# Designing a minibinder against the RutC family protein YjgH

The target is the RutC family protein YjgH from Occultella, possibly a single domain of it: MTSSAAPVPLTPPGANSGLPLSFGMLSRDRSGATVHVSGMVGYQRGTGQLVGPGLEEQARTTFDNVVAVLAEAGLDLDHVVQVRIYLADIVRDFAAFNAVYREYFTGPVFPARTAIGVTLADPALLVEVDAVARLGG

The starting design is a 94-residue minibinder: MREELRRALRRFRRAIDELERAAARARLGPEDAKRVVYDILFYRKVLDVHEKRIGGGGVEQKLKLAEILARRAERVARAARRGEKDLDPAYRAA

Folding the sequences together gives this model.
Amino acid sequence: MTSSAAPVPLTPPGANSGLPLSFGMLSRDRSGATVHVSGMVGYQRGTGQLVGPGLEEQARTTFDNVVAVLAEAGLDLDHVVQVRIYLADIVRDFAAFNAVYREYFTGPVFPARTAIGVTLADPALLVEVDAVARLGG
Amino acid sequence: MREELRRALRRFRRAIDELERAAARARLGPEDAKRVVYDILFYRKVLDVHEKRIGGGGVEQKLKLAEILARRAERVARAARRGEKDLDPAYRAA
Repeated sequence: MTSSAAPVPLTPPGANSGLPLSFGMLSRDRSGATVHVSGMVGYQRGTGQLVGPGLEEQARTTFDNVVAVLAEAGLDLDHVVQVRIYLADIVRDFAAFNAVYREYFTGPVFPARTAIGVTLADPALLVEVDAVARLGG
Repeated sequence: MREELRRALRRFRRAIDELERAAARARLGPEDAKRVVYDILFYRKVLDVHEKRIGGGGVEQKLKLAEILARRAERVARAARRGEKDLDPAYRAA
């Protein structure tokens, strides 16, 4: 049994990177649908400008960008099964990040999660998040 | 809890409509105008997804997100109505 449909790119309105990537990819098979969400950062939709210098506003914008990709496939945060979190300064920012994370992921069932410290492509970026979402069915 | 979600989605719809009206009347700079247009598209898409899945799981998660986005839309609409020169503070707050 194989998927009969090719994966479909997901592009929310106002999303444009100029890089060789899709913001999300939707795959369907007999068991349901899977969405892979590319690493999102705190850039505002439409303008492409960084929302601000603070971790909290960047994290909120980052999660909004994840939500925007999911919404193109008709999914929401309830469908997220995996989140990977990349922090420019994890020691400094982990607590503040988690406070924002709890605004978006309320439980009672939480996705699988990895959080690590990294160097991000632009020194103004404090956080990047990718995700995998699943709809059975 | 599902009735709370329905109420939150109605509030969210009203907040989006008011933001659209406020932005249409305001004299926003070009970057703020563009940001608001794409945010309205985003909010309407999220609302549509949540309305279509209101019978599904994740009620608390949908409710919380709807409340967050509604409050943000309301805050931005107020800033636009007041003629604020720069919407950044409204977007950066919670």

All structures and effects on binding described here are computed predictions, with nothing measured in the laboratory.

## Helices 2 and 3 and their polar partners

The first design combines the binder edits V49A, R72K and R92F, which are predicted to hurt binding badly. In its parent, the starting design, V49 on helix 2 rests against target A71, G74 and L75. Binder R72 on helix 3 forms a salt bridge with target D64 and a hydrogen bond with Y104, while binder R92 on helix 4 lies against target E57. The edited binder docks differently: its K72 pairs with target E72, and its A49 and F92 only graze the surface. The edits are discarded.

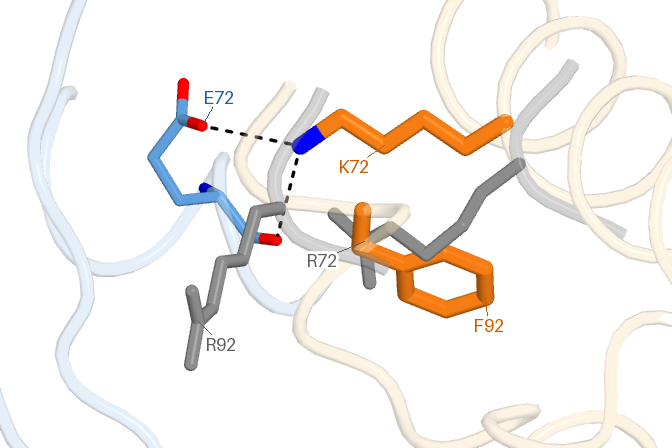
R92F and R72K near target E72, with the old binder laid onto the new pose, old side chains in gray, new ones in orange and target residues in blue. Dashes in these pictures mark polar contacts in a single prediction; the text goes by what most predictions agree on, which may be fewer bonds.

Next come L41A, K45I and R92M, and predicted binding worsens sharply. No reliable pose emerges, so only the old contacts can guide us. On helix 2, binder L41 just brushes target P13, and K45 lies against target A71. The edits shrink one side chain and remove two positive charges, including the one beside target E57, but we cannot tell which matters. The parent stays.

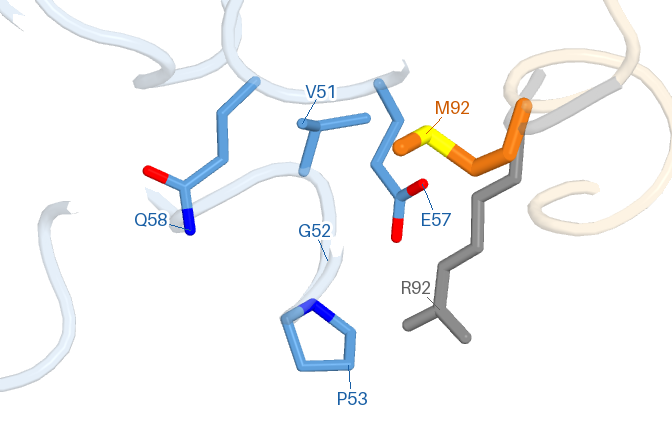
R92M near target V51, G52, P53, E57 and Q58, with the variant laid onto the parent's pose.

With Y38D, R72Y and R92Q, the binder is expected to bind much less tightly, and again it has no dependable pose. Binder Y38 on helix 2 normally covers target P13, G14, R45 and G46. Glycines leave the backbone exposed, which suits a broad ring, and a short, charged aspartate probably cannot fill that role. Tyrosine at binder position 72 also lacks the charge to pair with target D64. None of these edits is kept.

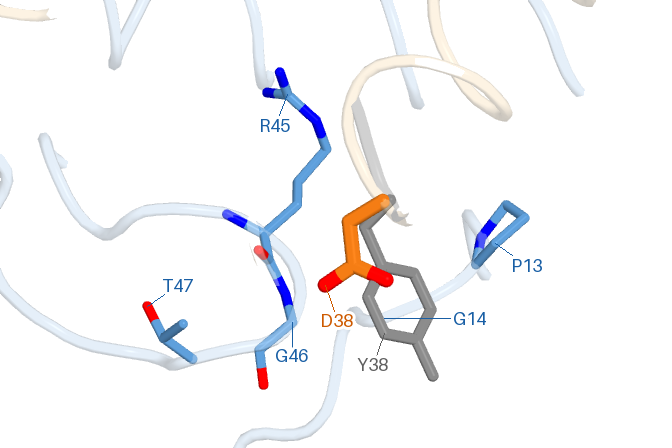
Y38D near target P13, G14, R45, G46 and T47, with the variant laid onto the parent's pose.

The pair R53M and K62H is predicted to weaken binding greatly. Binder R53 on helix 2 donates a hydrogen bond to the backbone of target G74 and touches H79 and L135; methionine merely lies against target D76 and H79. On helix 3, binder K62 has a salt bridge with target D76, whereas histidine only skims D78. Binder Q61 gains contact with target D78, but the two lost polar bonds likely count for more. The parent stands.

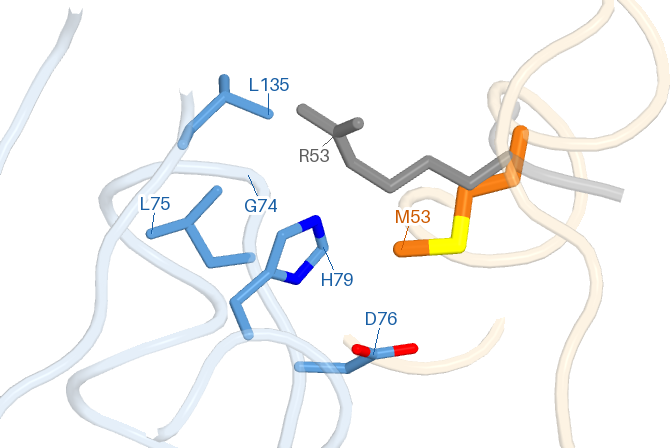
R53M with target G74, L75, D76, H79 and L135.

## The patch around target V67 and A71

For V49W, K64V and R72N, modelled binding deteriorates severely relative to the parent, with no credible pose. Tryptophan may be too bulky for the spot that binder V49 occupies beside target A71 and G74. Valine shortens binder K64, which reaches from helix 3 to target E103 and T106, and asparagine cannot keep the salt bridge to target D64. All are set aside.

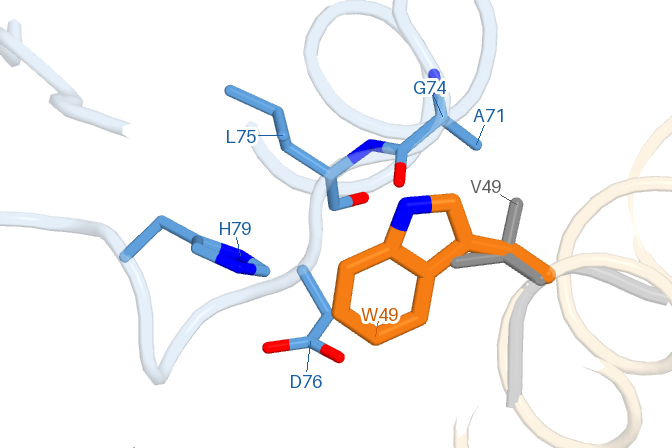
V49W near target A71, G74, L75, D76 and H79, with the variant laid onto the parent's pose.

The prediction for F42V, K45H and R72P is that binding falls steeply. This design also fails to settle into a pose. Binder F42 on helix 2 spans target R45, D64, V67 and A68, and valine may be too short to do so. Histidine changes the binder's contact with target A71, while proline both removes the charge facing target D64 and risks kinking helix 3. The parent is unchanged.

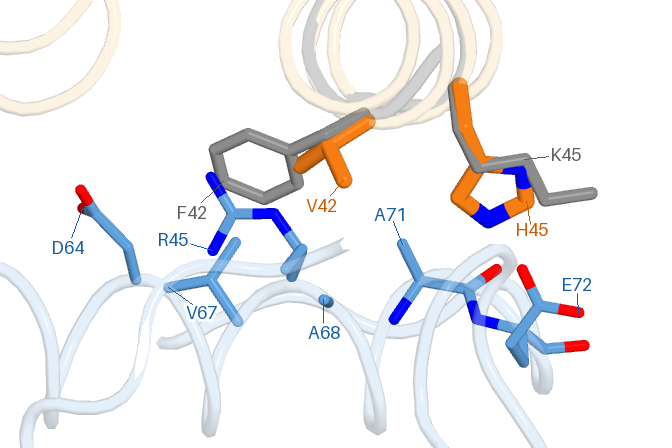
F42V and K45H near target R45, D64, V67, A68, A71 and E72, with the variant laid onto the parent's pose.

Together, F42L, K64R and L69F are predicted to help binding. Binder L42 keeps the contacts with target R45, V67 and A68 but gives up D64. On helix 3, where binder L69 hardly reached target D64, F69 now lies against both D64 and V67. Binder R64 retains target E103 and T106, and binder Q61 adds target D78. Moving the ring from one helix to the other may cover this patch better, though no edit is tested alone. This design becomes the parent.

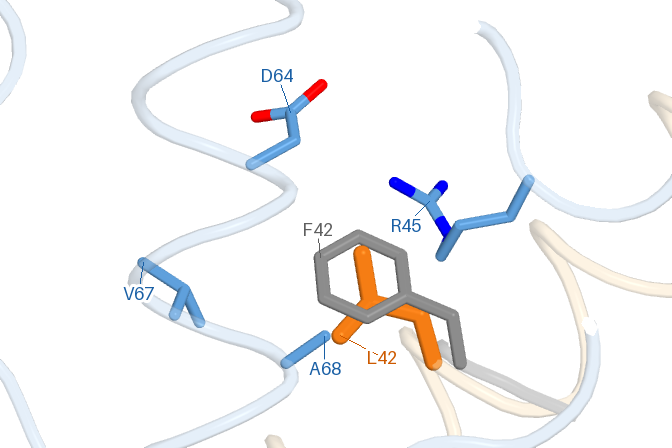
F42L with target R45, D64, V67 and A68.

## Target loops and the neighboring helices

With H50R, Q61D and R92N, predicted binding worsens greatly. Binder Q61 on helix 3 touches target L77 and D78 and hydrogen-bonds to the backbone of Y104 and T106. The shorter aspartate bonds only to target T106, and its charge may sit poorly near D78. Binder N92 trades a salt bridge with target E57 for a hydrogen bond, and binder R53 and L65 lose target L135 and V67, respectively. On helix 2, R50 turns a simple contact with target D76 into a salt bridge, apparently without making up the losses. The edits are dropped.

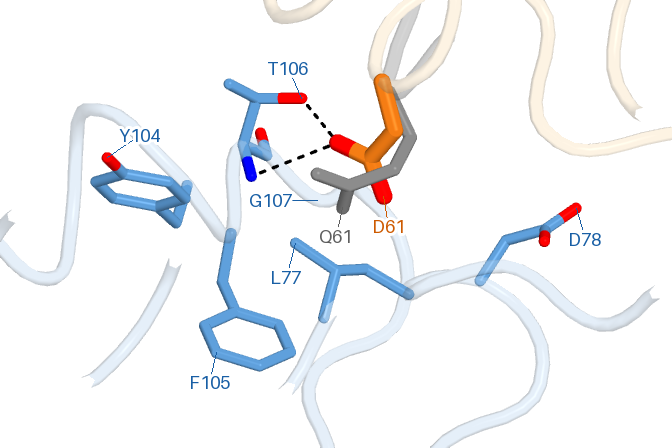
Q61D with target L77, D78, Y104, F105, T106 and G107.

The design carrying D39W, L42I and F69I is expected to bind far less tightly. Binder D39 on helix 2 has a salt bridge with target R45, and tryptophan finds no lasting contact in its place. Binder I69 loses the ring's hold on target D64 and V67, while I42 swaps target V67 for P13. A few contacts appear elsewhere, but binder K34, R35 and Y38 lose target T47, Q44 and R45, respectively, suggesting that this end of helix 2 loosens. The parent stays.

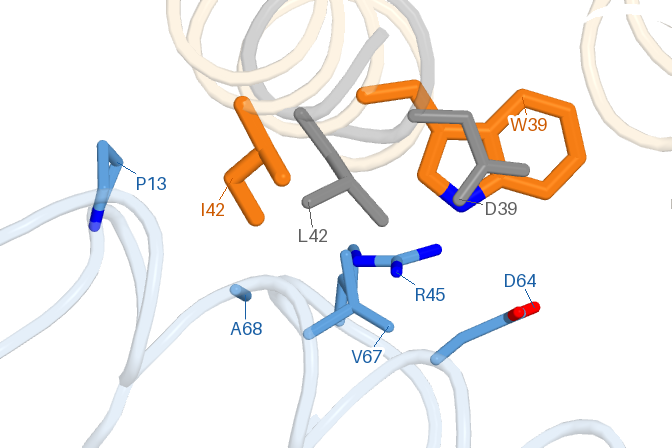
L42I and D39W with target P13, R45, D64, V67 and A68.

The edits I68N and R72V are predicted to weaken binding severely and leave no trustworthy pose. Binder I68 on helix 3 rests against target E103, and asparagine offers less nonpolar surface there. Valine at binder position 72 can supply neither the salt bridge to target D64 nor the hydrogen bond to Y104. Either loss could contribute, and neither edit is kept.

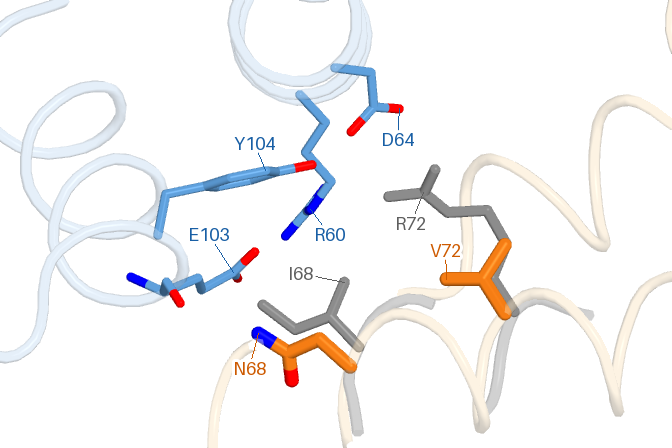
R72V and I68N near target R60, D64, E103 and Y104, with the variant laid onto the parent's pose.

For E60D and R92Q, modelled binding stays about level with the parent. Binder position 60 on helix 3 only grazes target T106 with either acid. Binder Q92 still touches target E57 but loses the salt bridge, and binder D88 comes close to that same negative charge. The bridge therefore seems dispensable, so the earlier designs that edit R92 probably owe much of their decline to other edits. The parent is retained.

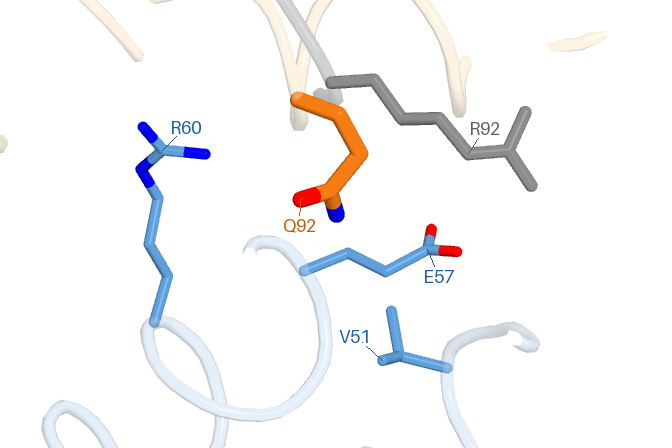
R92Q with target V51, E57 and R60.

The prediction for V49I and R72K is that binding improves. Binder I49 stays on target A71 and G74, though not L75, and K72 keeps the salt bridge to target D64 without the hydrogen bond to Y104. Binder R35 gains a hydrogen bond to target Q44, Y38 a backbone hydrogen bond to target R45, and I68 a contact with target Y104. Meanwhile, binder K34 and R53 slip from target T47 and L135, and R92 loses its salt bridge. The benefit may come from a small resettling of the whole interface. R72K also appears in the first design, so its context evidently matters. This is the new parent.

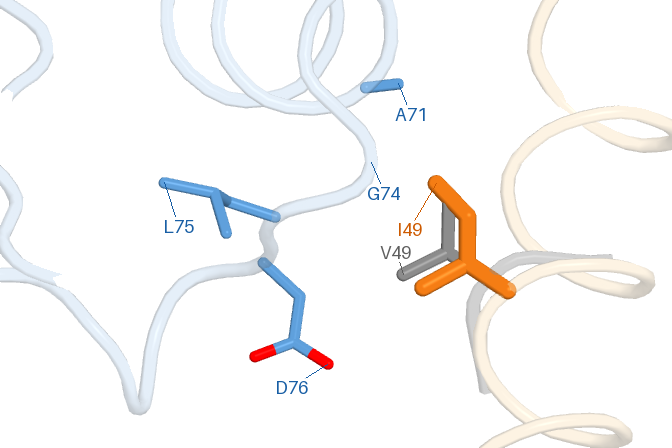
V49I with target A71, G74, L75 and D76.

## The binder's ends and the start of helix 2

The edits P89E and A94P are predicted neither to help nor to hurt binding appreciably. Binder position 89 on helix 4 has no lasting target contact before or after. Position 94, the binder's last residue, just brushes target R60 as either alanine or proline. With so little changing at the interface, the result is unsurprising, and the parent stays.

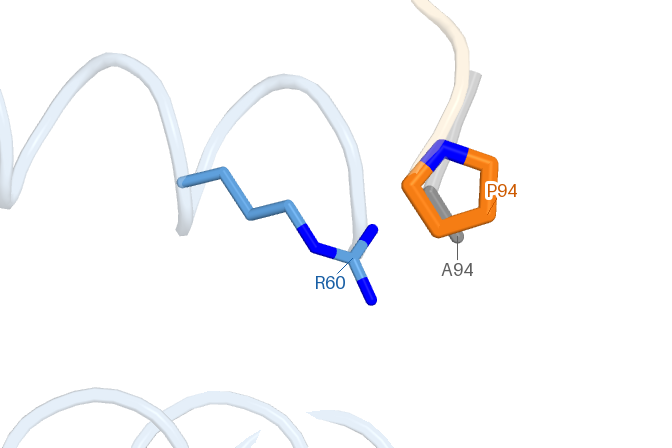
A94P beside target R60.

When K34I accompanies A94P, predicted binding holds. Binder K34 on helix 2 only skims target G46 and T47, while isoleucine settles against G46, and binder E31 gains a hydrogen bond to target Q49. Binder P94 still only grazes target R60. These added contacts at the rim seem to be worth little, and the edits are not carried forward.

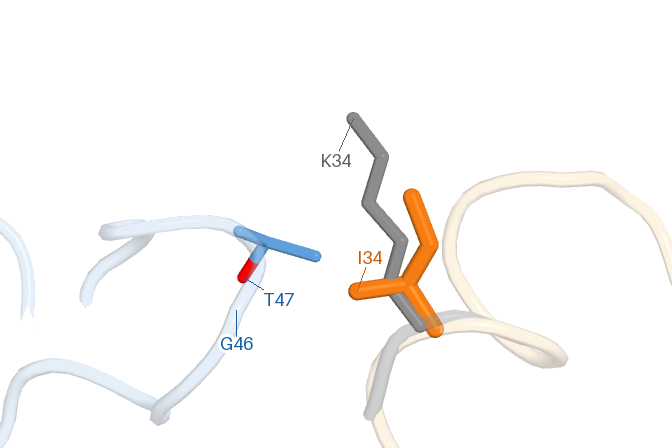
K34I with target G46 and T47.

With A8M and A94P, the binder is expected to bind about as tightly as the parent. Binder position 8 on helix 1 makes no persistent contact with either side chain, so methionine's extra bulk adds nothing to the interface. The binder's tail keeps its light touch on target R60. The parent remains.

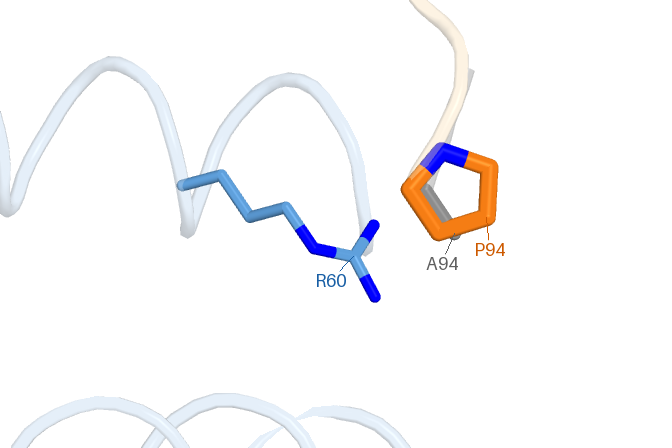
A94P next to target R60.

The combination K34R, R35S and L42F is predicted to weaken binding drastically, and no reliable pose is found. Binder R35 on helix 2 hydrogen-bonds to target Q44 and lies against Q44 and T47, probably beyond serine's reach. Binder K34 has only faint contacts to lose. Phenylalanine at binder position 42 sits on the target V67 patch in the starting design, but might now crowd binder F69. These possibilities cannot be separated, and the edits are discarded.

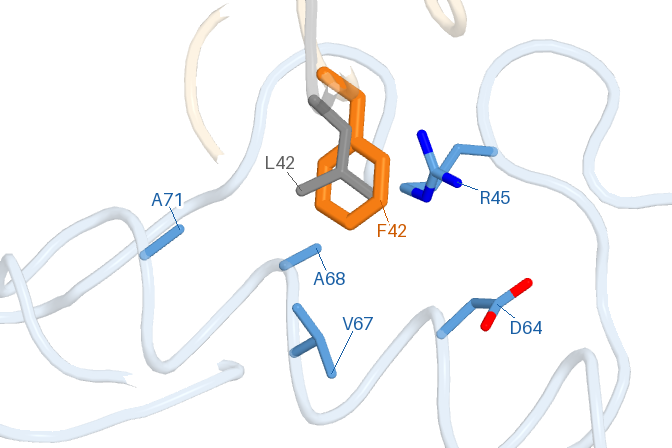
L42F near target R45, D64, V67, A68 and A71, with the variant laid onto the parent's pose.

For R7E and A94P, modelled binding is essentially unchanged. Binder position 7 on helix 1 has no sustained contact with the target, which likely explains why reversing its charge is tolerated. Binder P94 again does no more than brush target R60. The parent is kept.

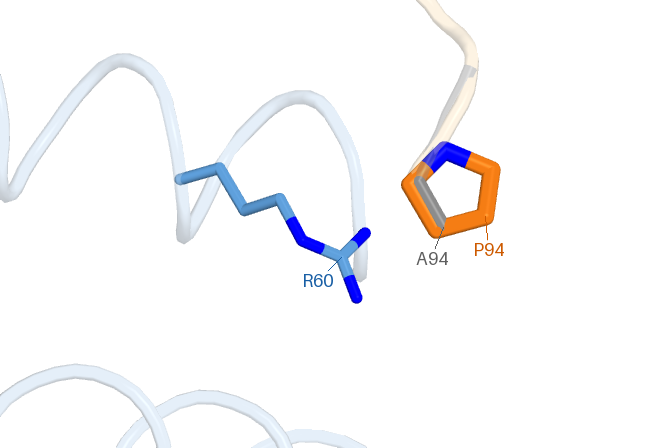
A94P alongside target R60.

The prediction for E31H and V46F, both on helix 2, is that binding deteriorates. Binder H31 keeps the contact with target T47 and adds a hydrogen bond to Q49. Binder V46 skims target V67 and A71, yet the larger phenylalanine skims only V67. Binder K34 and K45 gain contact with target T47 and E72, while binder R53 and I68 lose target H79 and E103. The ring may nudge the helices out of place, although the contacts do not settle the cause. Neither edit is kept.

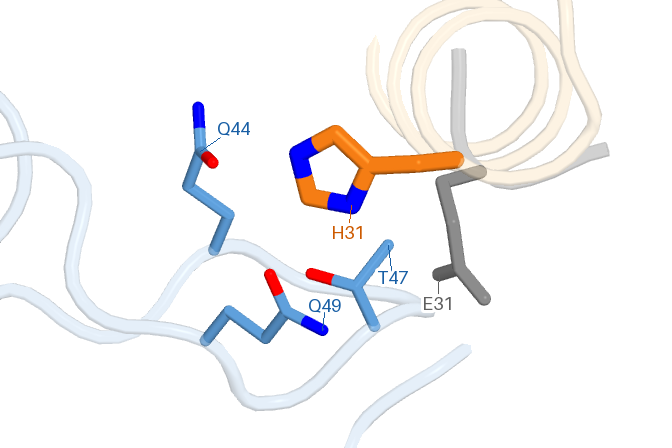
E31H with target Q44, T47 and Q49.

## What the target wants from a binder

The best design overall carries F42L, V49I, K64R, L69F and R72K, and is predicted to bind better than the start, with a confidently modelled interface: MREELRRALRRFRRAIDELERAAARARLGPEDAKRVVYDILLYRKVLDIHEKRIGGGGVEQKLRLAEIFARKAERVARAARRGEKDLDPAYRAA

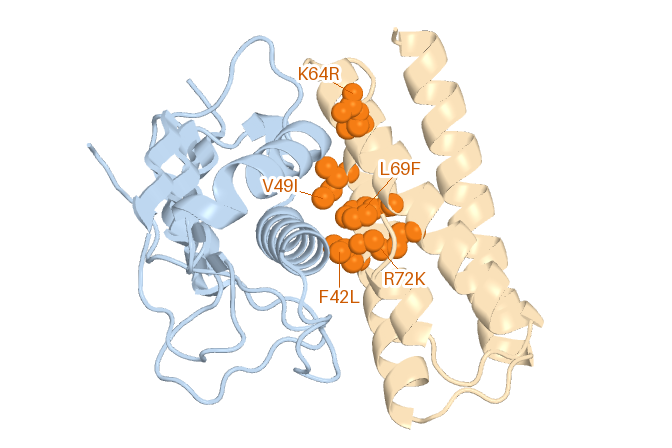
The whole final complex, with the target in pale blue, the binder in pale orange and side chains that differ from the start as orange spheres.

The predictions favor an interface carried by binder helices 2 and 3. Its nonpolar center uses binder L42, L65 and F69 around target V67, with I68 on target E103 and Y104. A medium, branched side chain at binder position 49 suits target A71 and G74, and the ring of binder Y38 covers target P13, G14, R45 and G46.

Around that center, they favor matched charges: an acid at binder position 39 for target R45, a base at 62 for target D76, and lysine or arginine at 72 for target D64. Long polar side chains complete the fit, with binder R35 reaching target Q44, R53 the backbone of target G74, and Q61 the backbone of target Y104 and T106.

Because every design combines edits, the warnings apply to patterns more than to single residues. The predictions disfavor removing those charges, shortening the polar side chains, replacing binder Y38 with an acid, or making binder position 49 very small or very large. Binder positions 7, 8, 34, 60, 89, 92 and 94 each tolerate a substitution, but none of those brings a clear predicted gain.